Designing a minibinder against a PilT domain protein

The surface this binder covers is mostly helical, with hydrophobic and aromatic side chains lying among charged ones. It belongs to a PilT protein domain protein from Thermodesulfobacteriota, and the binder is a 70-residue miniprotein. All structures and changes in binding here are computed, not measured in the lab.

Target sequence: MERIKKLSGTTVGIDTAPLIYFIEEKPPYLSVLEPFFAEMEKGSFLVSTSTITLLEVLVYPMRAGNYSLASEYKDILLHSKMITVEISHSISERAAGLRAKHNIRTPDALQICAAIETGADYFLSNDLRLPDIPSIKIITLDSLI

Starting binder: DIDYGGLTPEQIERNVARFAAFLFGESLLNRHKGNPAIVAEVERILREARPENLEELEALRARLEEIARQ

Co-folded model of the target and the binder:
């Protein structure tokens, strides 16, 4: 909780993993993610992601023909305080630039650049392979415990 | 493809529904923060939003929706 409060007034970009860890109820991360998403809904800080996240969570319910589950994922991403941005040509161009300089996979580059486009101060990821990027600070779930 | 850490399909459905209910309940806490009785009721409902089956989660959501109409 104390480290979550340090995010107040900032914008935090996320990839799909924090949502999945919340759904898995994965220790120790659930104890951080509950207050994280609670503070997001209070408006203490902004949380952004891209439609890459929407794509990734919808595959499983669509494959299963489970419209109720797909609808609940849409509620989480599109009807909460979470800011889910479309992948624009600007985001794509910036992501290409990022990949030209770093060994980053396309989905990761798109997620990071979507965060940058929303003015994110931080990008929350547990992928330790992500390089240092000058325009945004990458933080981990462990750093928020 | 997402790996849900070995959760069964029923567990995935329950836990996603719980996440959606959690966010809705937190939105209500913020909307009604000046009303201690409503806040206490929503907090109680959110505590109960960890039941093991979808039927209980659906009932808790219905209670949250009733509060939202106030």

Each candidate carries mutations in the binder and is compared with the parent sequence, the best design up to that point.

What happens with F to L at position 19 and N to G at position 30? Prediction: the candidate ranks lower. Both sit in the first helix. The binder's F19 rests against target L19, F22, I23, F37 and I76, and leucine no longer reaches L19 or F37. Glycine gives up the contact with target K42. Either loss could matter, and the parent stays.

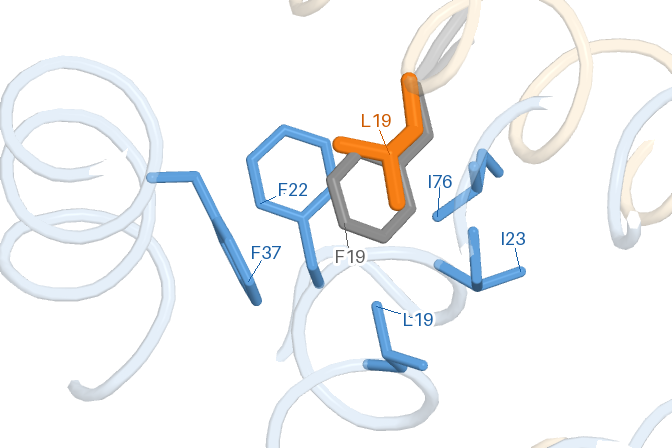
F to L at position 19 beside target L19, F22, I23, F37 and I76, with the old side chain gray, the new one orange and the target's residues blue. The close-ups each come from a single predicted structure, whose polar contacts are dashed; only those that persist from model to model count as bonds in the text.

How does the binder fare with I to K at position 12 and L to Y at position 23? Prediction: it comes out far behind. In the parent's first helix, I12 lies against target Y60, and L23 against target E41 and I76. The candidate cannot be placed reliably on the target, so the effects of added charge and added bulk remain unresolved.

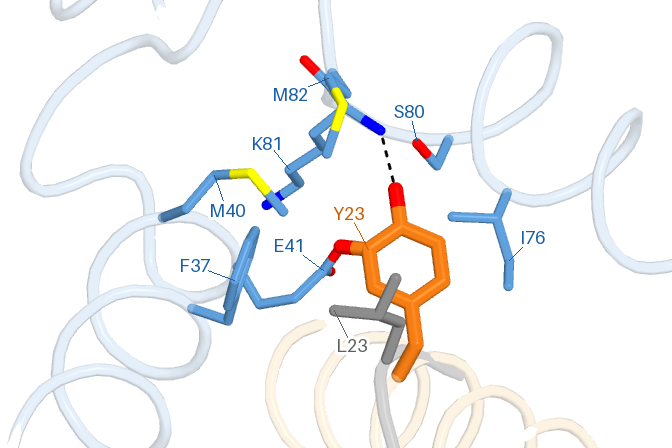
L to Y at position 23, near target F37, M40, E41 and I76.

What about E to A at position 26 and R to M at position 61? Prediction: the ranking is about unchanged. Alanine, in the first helix, still meets target A38 and E41. Methionine, in the third, cannot keep arginine's salt bridge to target E72. Neither original side chain appears essential here, but the parent is retained.

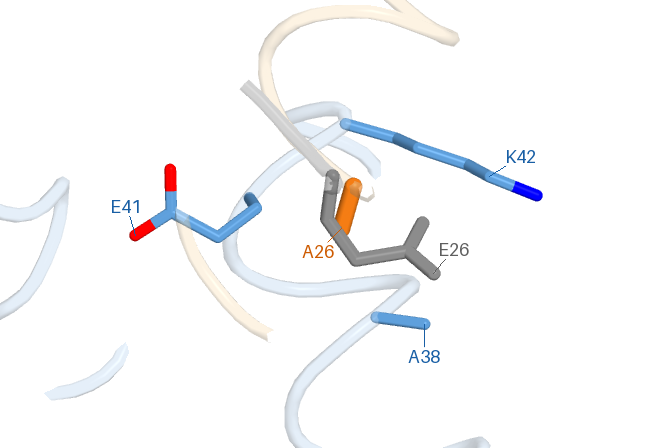
E to A at position 26, with target A38, E41 and K42.

Suppose the opening loop takes Y to N at position 4 and G to K at position 5? Prediction: binding is weaker. The binder's Y4 covers target I20, I23 and Y60 and hydrogen bonds to Y73, while its G5 makes a backbone hydrogen bond to target E24. Both replacements merely graze E24, so the loop probably loses an anchor.

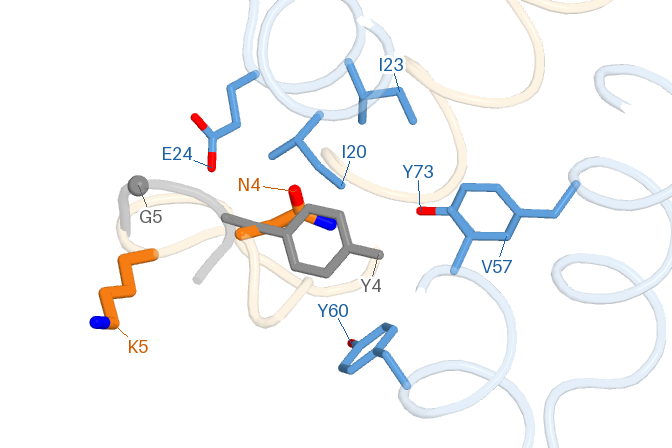
Y to N at position 4 and G to K at position 5, with target I20, I23, E24, Y60 and Y73.

What follows from V to A at position 16 and A to N at position 17? Prediction: this candidate ranks lower. Valine, in the first helix, fits among target I23, L69, E72 and Y73, where the smaller alanine makes only glancing contact. Asparagine scarcely meets target E72, and the binder's R18 loses its salt bridge to target E25. Looser packing is a plausible cause.

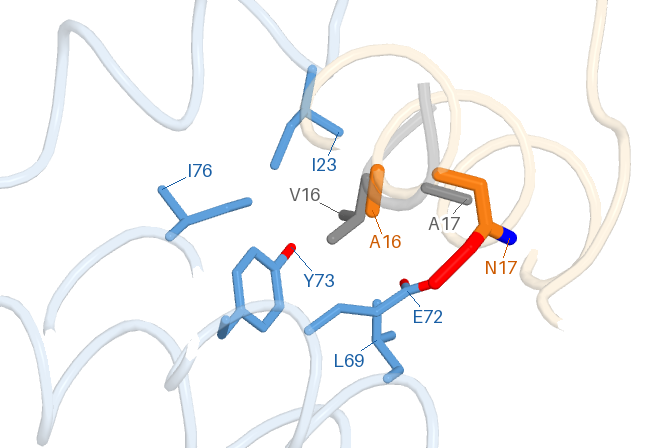
V to A at position 16 and A to N at position 17, with target I23, L69, E72 and Y73.

Where do R to Y at position 18 and E to A at position 55 leave the design? Prediction: it comes out ahead. Position 18, in the first helix, trades a salt bridge to target E25 for aromatic packing against target F22, and the binder's loop residue R50 now lies against E25. Position 55, in the third helix, has no lasting target contact either way. The new packing may help, though neither mutation is tested alone. Both enter the parent sequence.

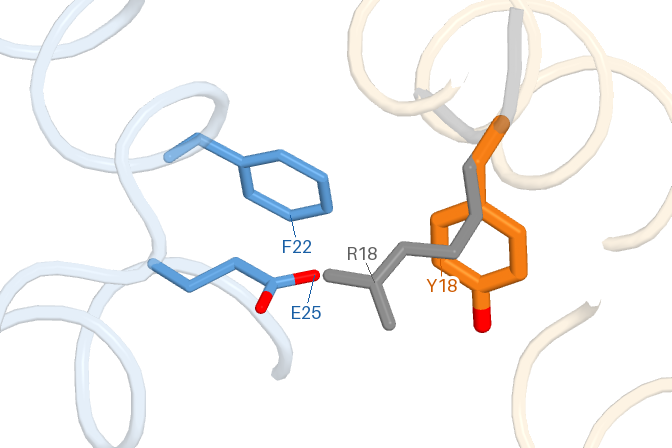
R to Y at position 18, with target F22 and E25.

How about L to Y at position 23 with S to A at position 27? Prediction: binding is much weaker, and no dependable complex emerges. The parent's S27, a helical turn beyond L23, only brushes target E41. Tyrosine at 23 has now fared badly with different partners, suggesting that it fits poorly beside target E41 and I76.

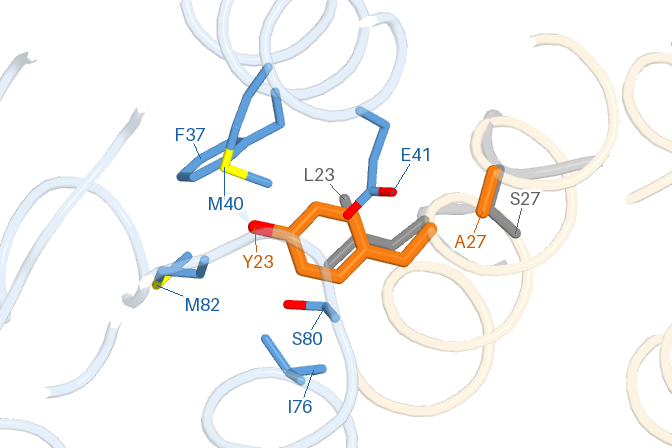
L to Y at position 23 and S to A at position 27, near target F37, M40, E41 and I76.

What is the effect of I to T at position 2 and R to Q at position 50? Prediction: the candidate falls behind its parent. In the opening loop, isoleucine touches target I20, E56 and V57, while the smaller, more polar threonine keeps only I20. The binder's R50 lies along target E25 and L30 and forms salt bridges with E25 and E34. Neutral glutamine holds none of these contacts, so both sites give something up.

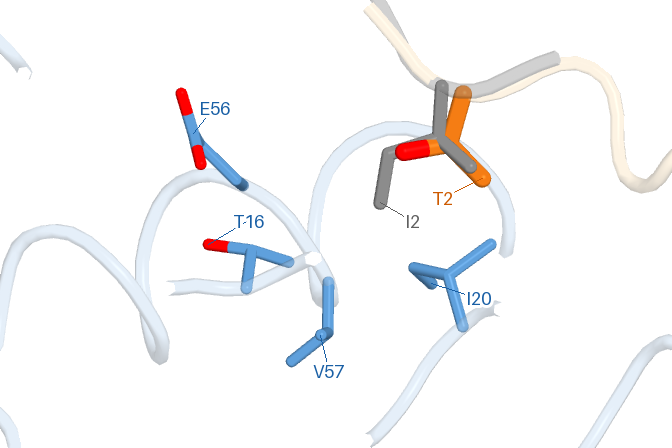
I to T at position 2, with target T16, I20, E56 and V57.

And Y to W at position 18 with R to K at position 50? Prediction: the two designs come out roughly level. Tryptophan only skims target F22, lysine keeps the salt bridge to target E25 but not E34, and the binder's L23 gains contact with target F37. Retaining a positive charge at 50 may be what limits the cost. The parent stays.

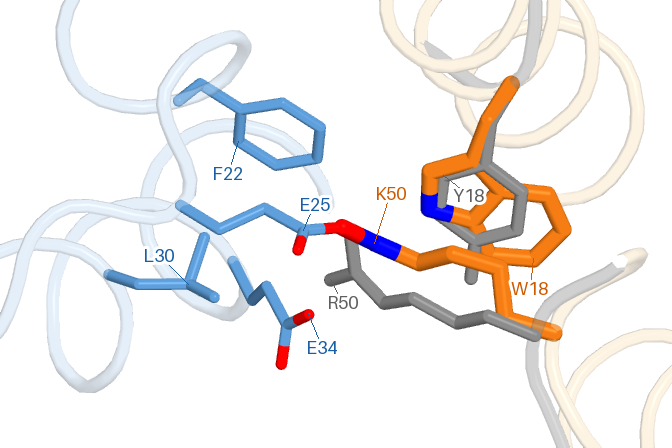
R to K at position 50 and Y to W at position 18, with target F22, E25, L30 and E34.

What comes of P to L at position 9 and R to V at position 50? Prediction: binding is weaker. Leucine, early in the first helix, settles against target Y60, which proline hardly reaches. Short, uncharged valine loses arginine's contacts, however, and the binder's L7 leaves target I23. These losses seem to outweigh the added packing.

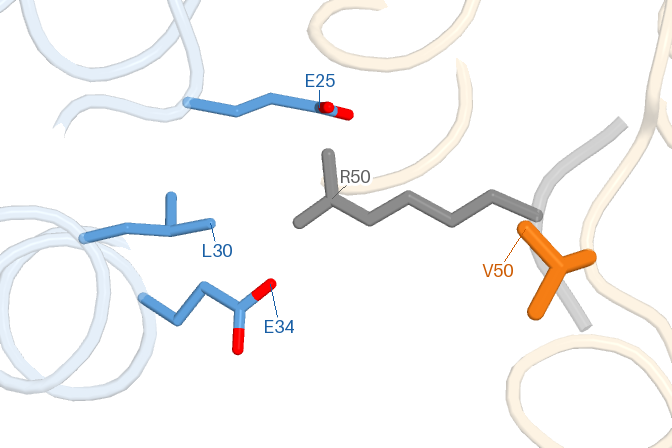
R to V at position 50, with target E25, L30 and E34.

How does P to M at position 9 combine with L to Y at position 23? Prediction: the pair ranks far lower. With no trustworthy placement of the binder, whether methionine reaches target Y60 is unknown. Tyrosine at 23 is again the common factor, perhaps because its rigid ring needs more room than leucine does.

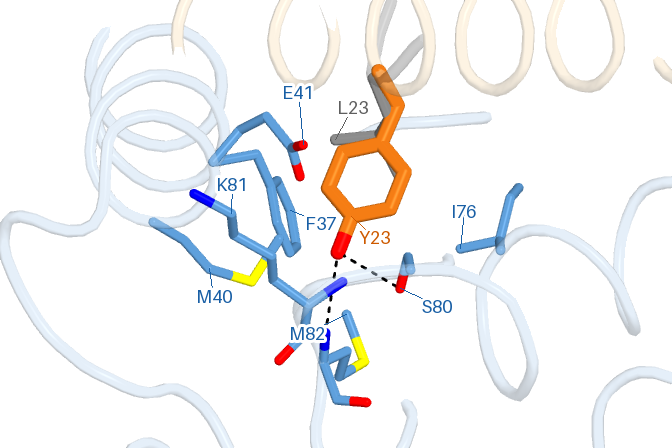
L to Y at position 23, near target F37, E41, I76 and S80.

What if the mutations are E to D at position 26 and R to Y at position 50? Prediction: the candidate comes out well behind, and its position on the target is uncertain. Aspartate shortens the side chain facing target A38 and E41, while tyrosine removes the positive charge facing target E25 and E34. Lost charge pairing would fit the earlier results, but the contacts cannot confirm it.

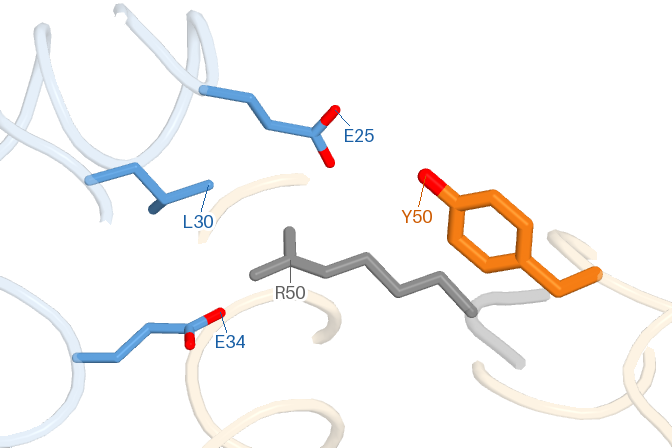
R to Y at position 50, with the variant laid onto the earlier design's pose beside target E25, L30 and E34.

What do V to I at position 16 and F to L at position 22 do? Prediction: binding is much weaker. Isoleucine keeps target I23, L69 and Y73 but loses E72. The binder's F22, further along the first helix, spans target F22, E34 and F37, whereas leucine reaches only F22. The binder's E13 also loses its hydrogen bond to target N66. Staying hydrophobic is apparently not enough when the shapes change.

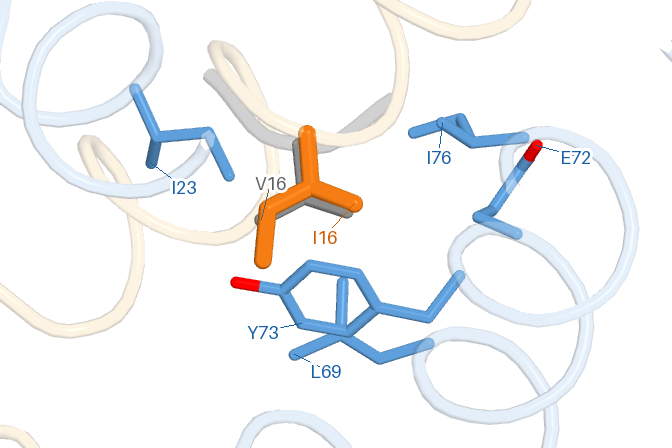
V to I at position 16, with target I23, L69, E72, Y73 and I76.

How does the design respond to L to A at position 7 and A to L at position 17? Prediction: it ranks much lower. Shortening loop residue 7 removes its contact with target I23, and the binder's I2 slips from target V57. Leucine at 17 still meets target E72, and the binder's R61 gains a salt bridge there. A loosened opening loop is one possible explanation.

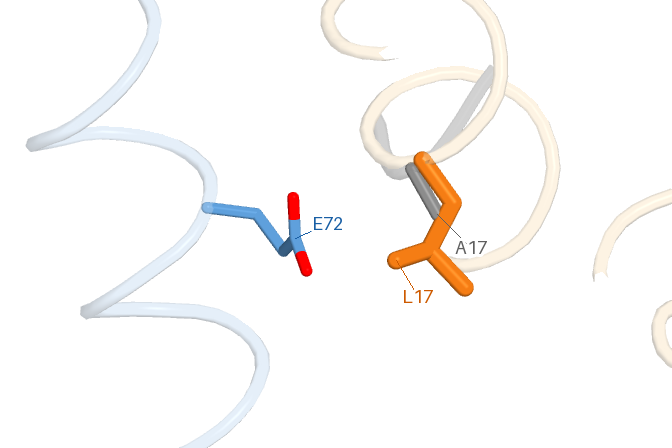
A to L at position 17, with target E72.

What results from A to R at position 20 and N to E at position 30? Prediction: binding is stronger. Within the first helix, arginine keeps alanine's contact with target I76 and extends to D75, while glutamate keeps the contact with target K42. Each puts a charge near its opposite, which may help, although neither is modelled as a salt bridge. The binder's R61 does form one with target E72. Both mutations are carried into the parent sequence.

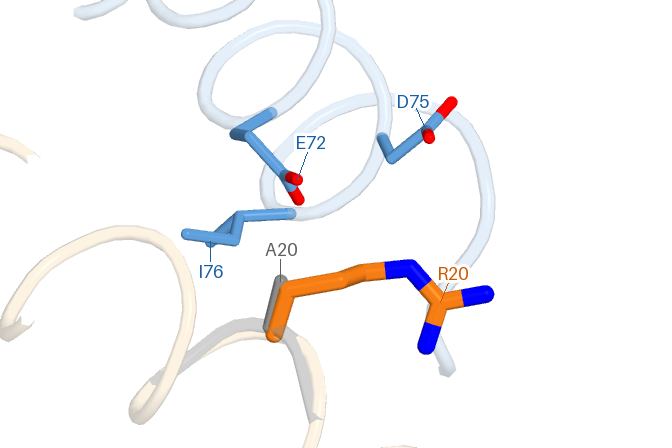
A to R at position 20, with target E72, D75 and I76.

What about R to L at position 50 and R to K at position 61? Prediction: this candidate lands far behind. Leucine loses target E25, L30 and E34, and lysine, despite its charge, does not hold target E72. Since methionine at 61 was tolerated in an earlier pairing, position 50 is the likelier cause.

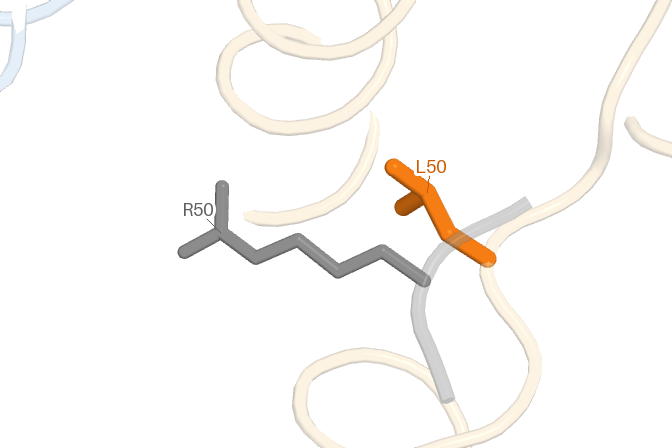
R to L at position 50, with the old binder laid onto the new pose and no target residue close enough to draw.

Where does L to G at position 7 lead, together with N to F at position 15? Prediction: binding is far weaker. In the first helix, asparagine hydrogen bonds to the backbone of target I23, which a phenylalanine side chain cannot do. The binder shifts, and the new ring sits among target L19, F22, I23, Y73 and I76. Glycine lets go of I23, and the opening loop loses target I20, V57 and R63. The new hydrophobic contacts seem not to repay that disruption.

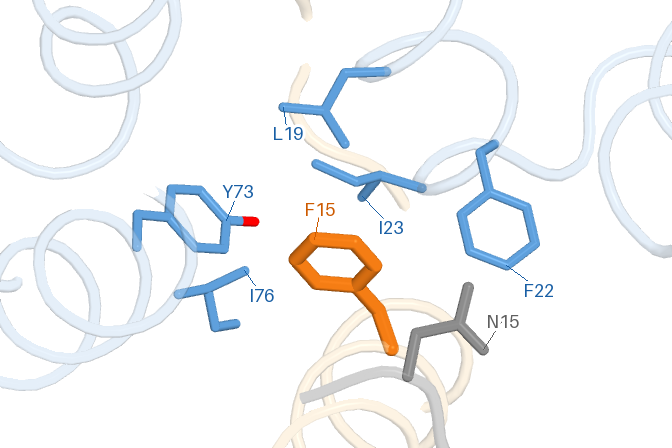
N to F at position 15, with the old binder laid onto the new pose beside target L19, F22, I23, Y73 and I76.

What happens with I to L at position 12 and F to I at position 19? Prediction: the candidate ranks far lower. Leucine loses target Y60, and isoleucine keeps only target I23 from phenylalanine's broad patch. The binder's Y18 and L23 also lose target F22 and I76, respectively. As with leucine at 19, a smaller side chain appears unable to replace the ring.

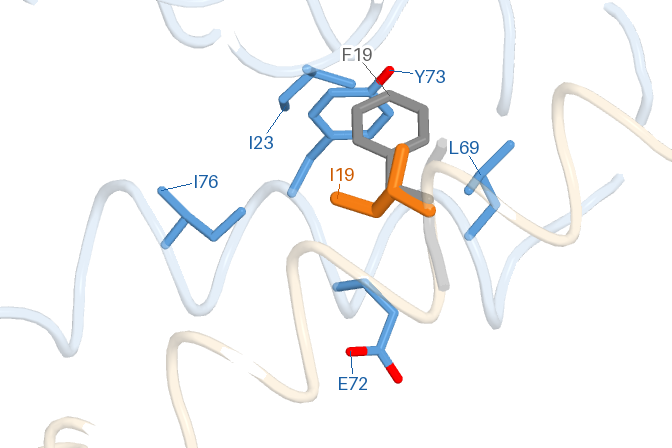
F to I at position 19, with the old binder laid onto the new pose beside target I23, L69, E72, Y73 and I76.

The best design overall carries R to Y at position 18, A to R at position 20, N to E at position 30 and E to A at position 55. It ranks far above the start, with a confidently predicted interface.

Final binder: DIDYGGLTPEQIERNVAYFRAFLFGESLLERHKGNPAIVAEVERILREARPENLAELEALRARLEEIARQ

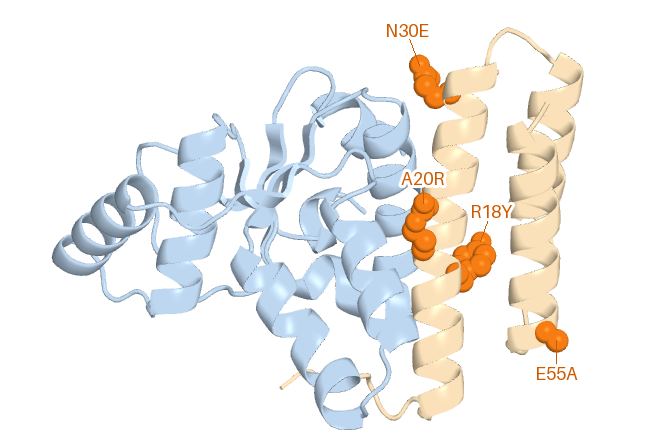
The whole final complex, with the target pale blue, the binder pale orange and side chains that differ from the start shown as orange spheres.

What does this target want from a binder? Because the mutations come in pairs, individual preferences are inferences. The predictions favor a closely fitted hydrophobic face on the first helix: phenylalanines at 19 and 22 over target F22 and F37, valine at 16 by target I23 and L69, isoleucine at 12 on target Y60, and leucine at 23 on target I76. Tyrosine at 18 adds packing on target F22. The binder's I2, Y4 and L7 extend the cover across target I20 and I23, with backbone hydrogen bonds involving binder G5 and N15 helping to locate it.

Around that core, the predictions favor complementary charge: arginine or possibly lysine at 50 facing target E25, and arginine at 20 with glutamate at 30 near target D75 and K42. Positions 26 and 61 show some tolerance. They disfavor tyrosine at 23, an uncharged residue at 50, smaller replacements for the two phenylalanines, and trimming the opening loop's hydrophobic side chains.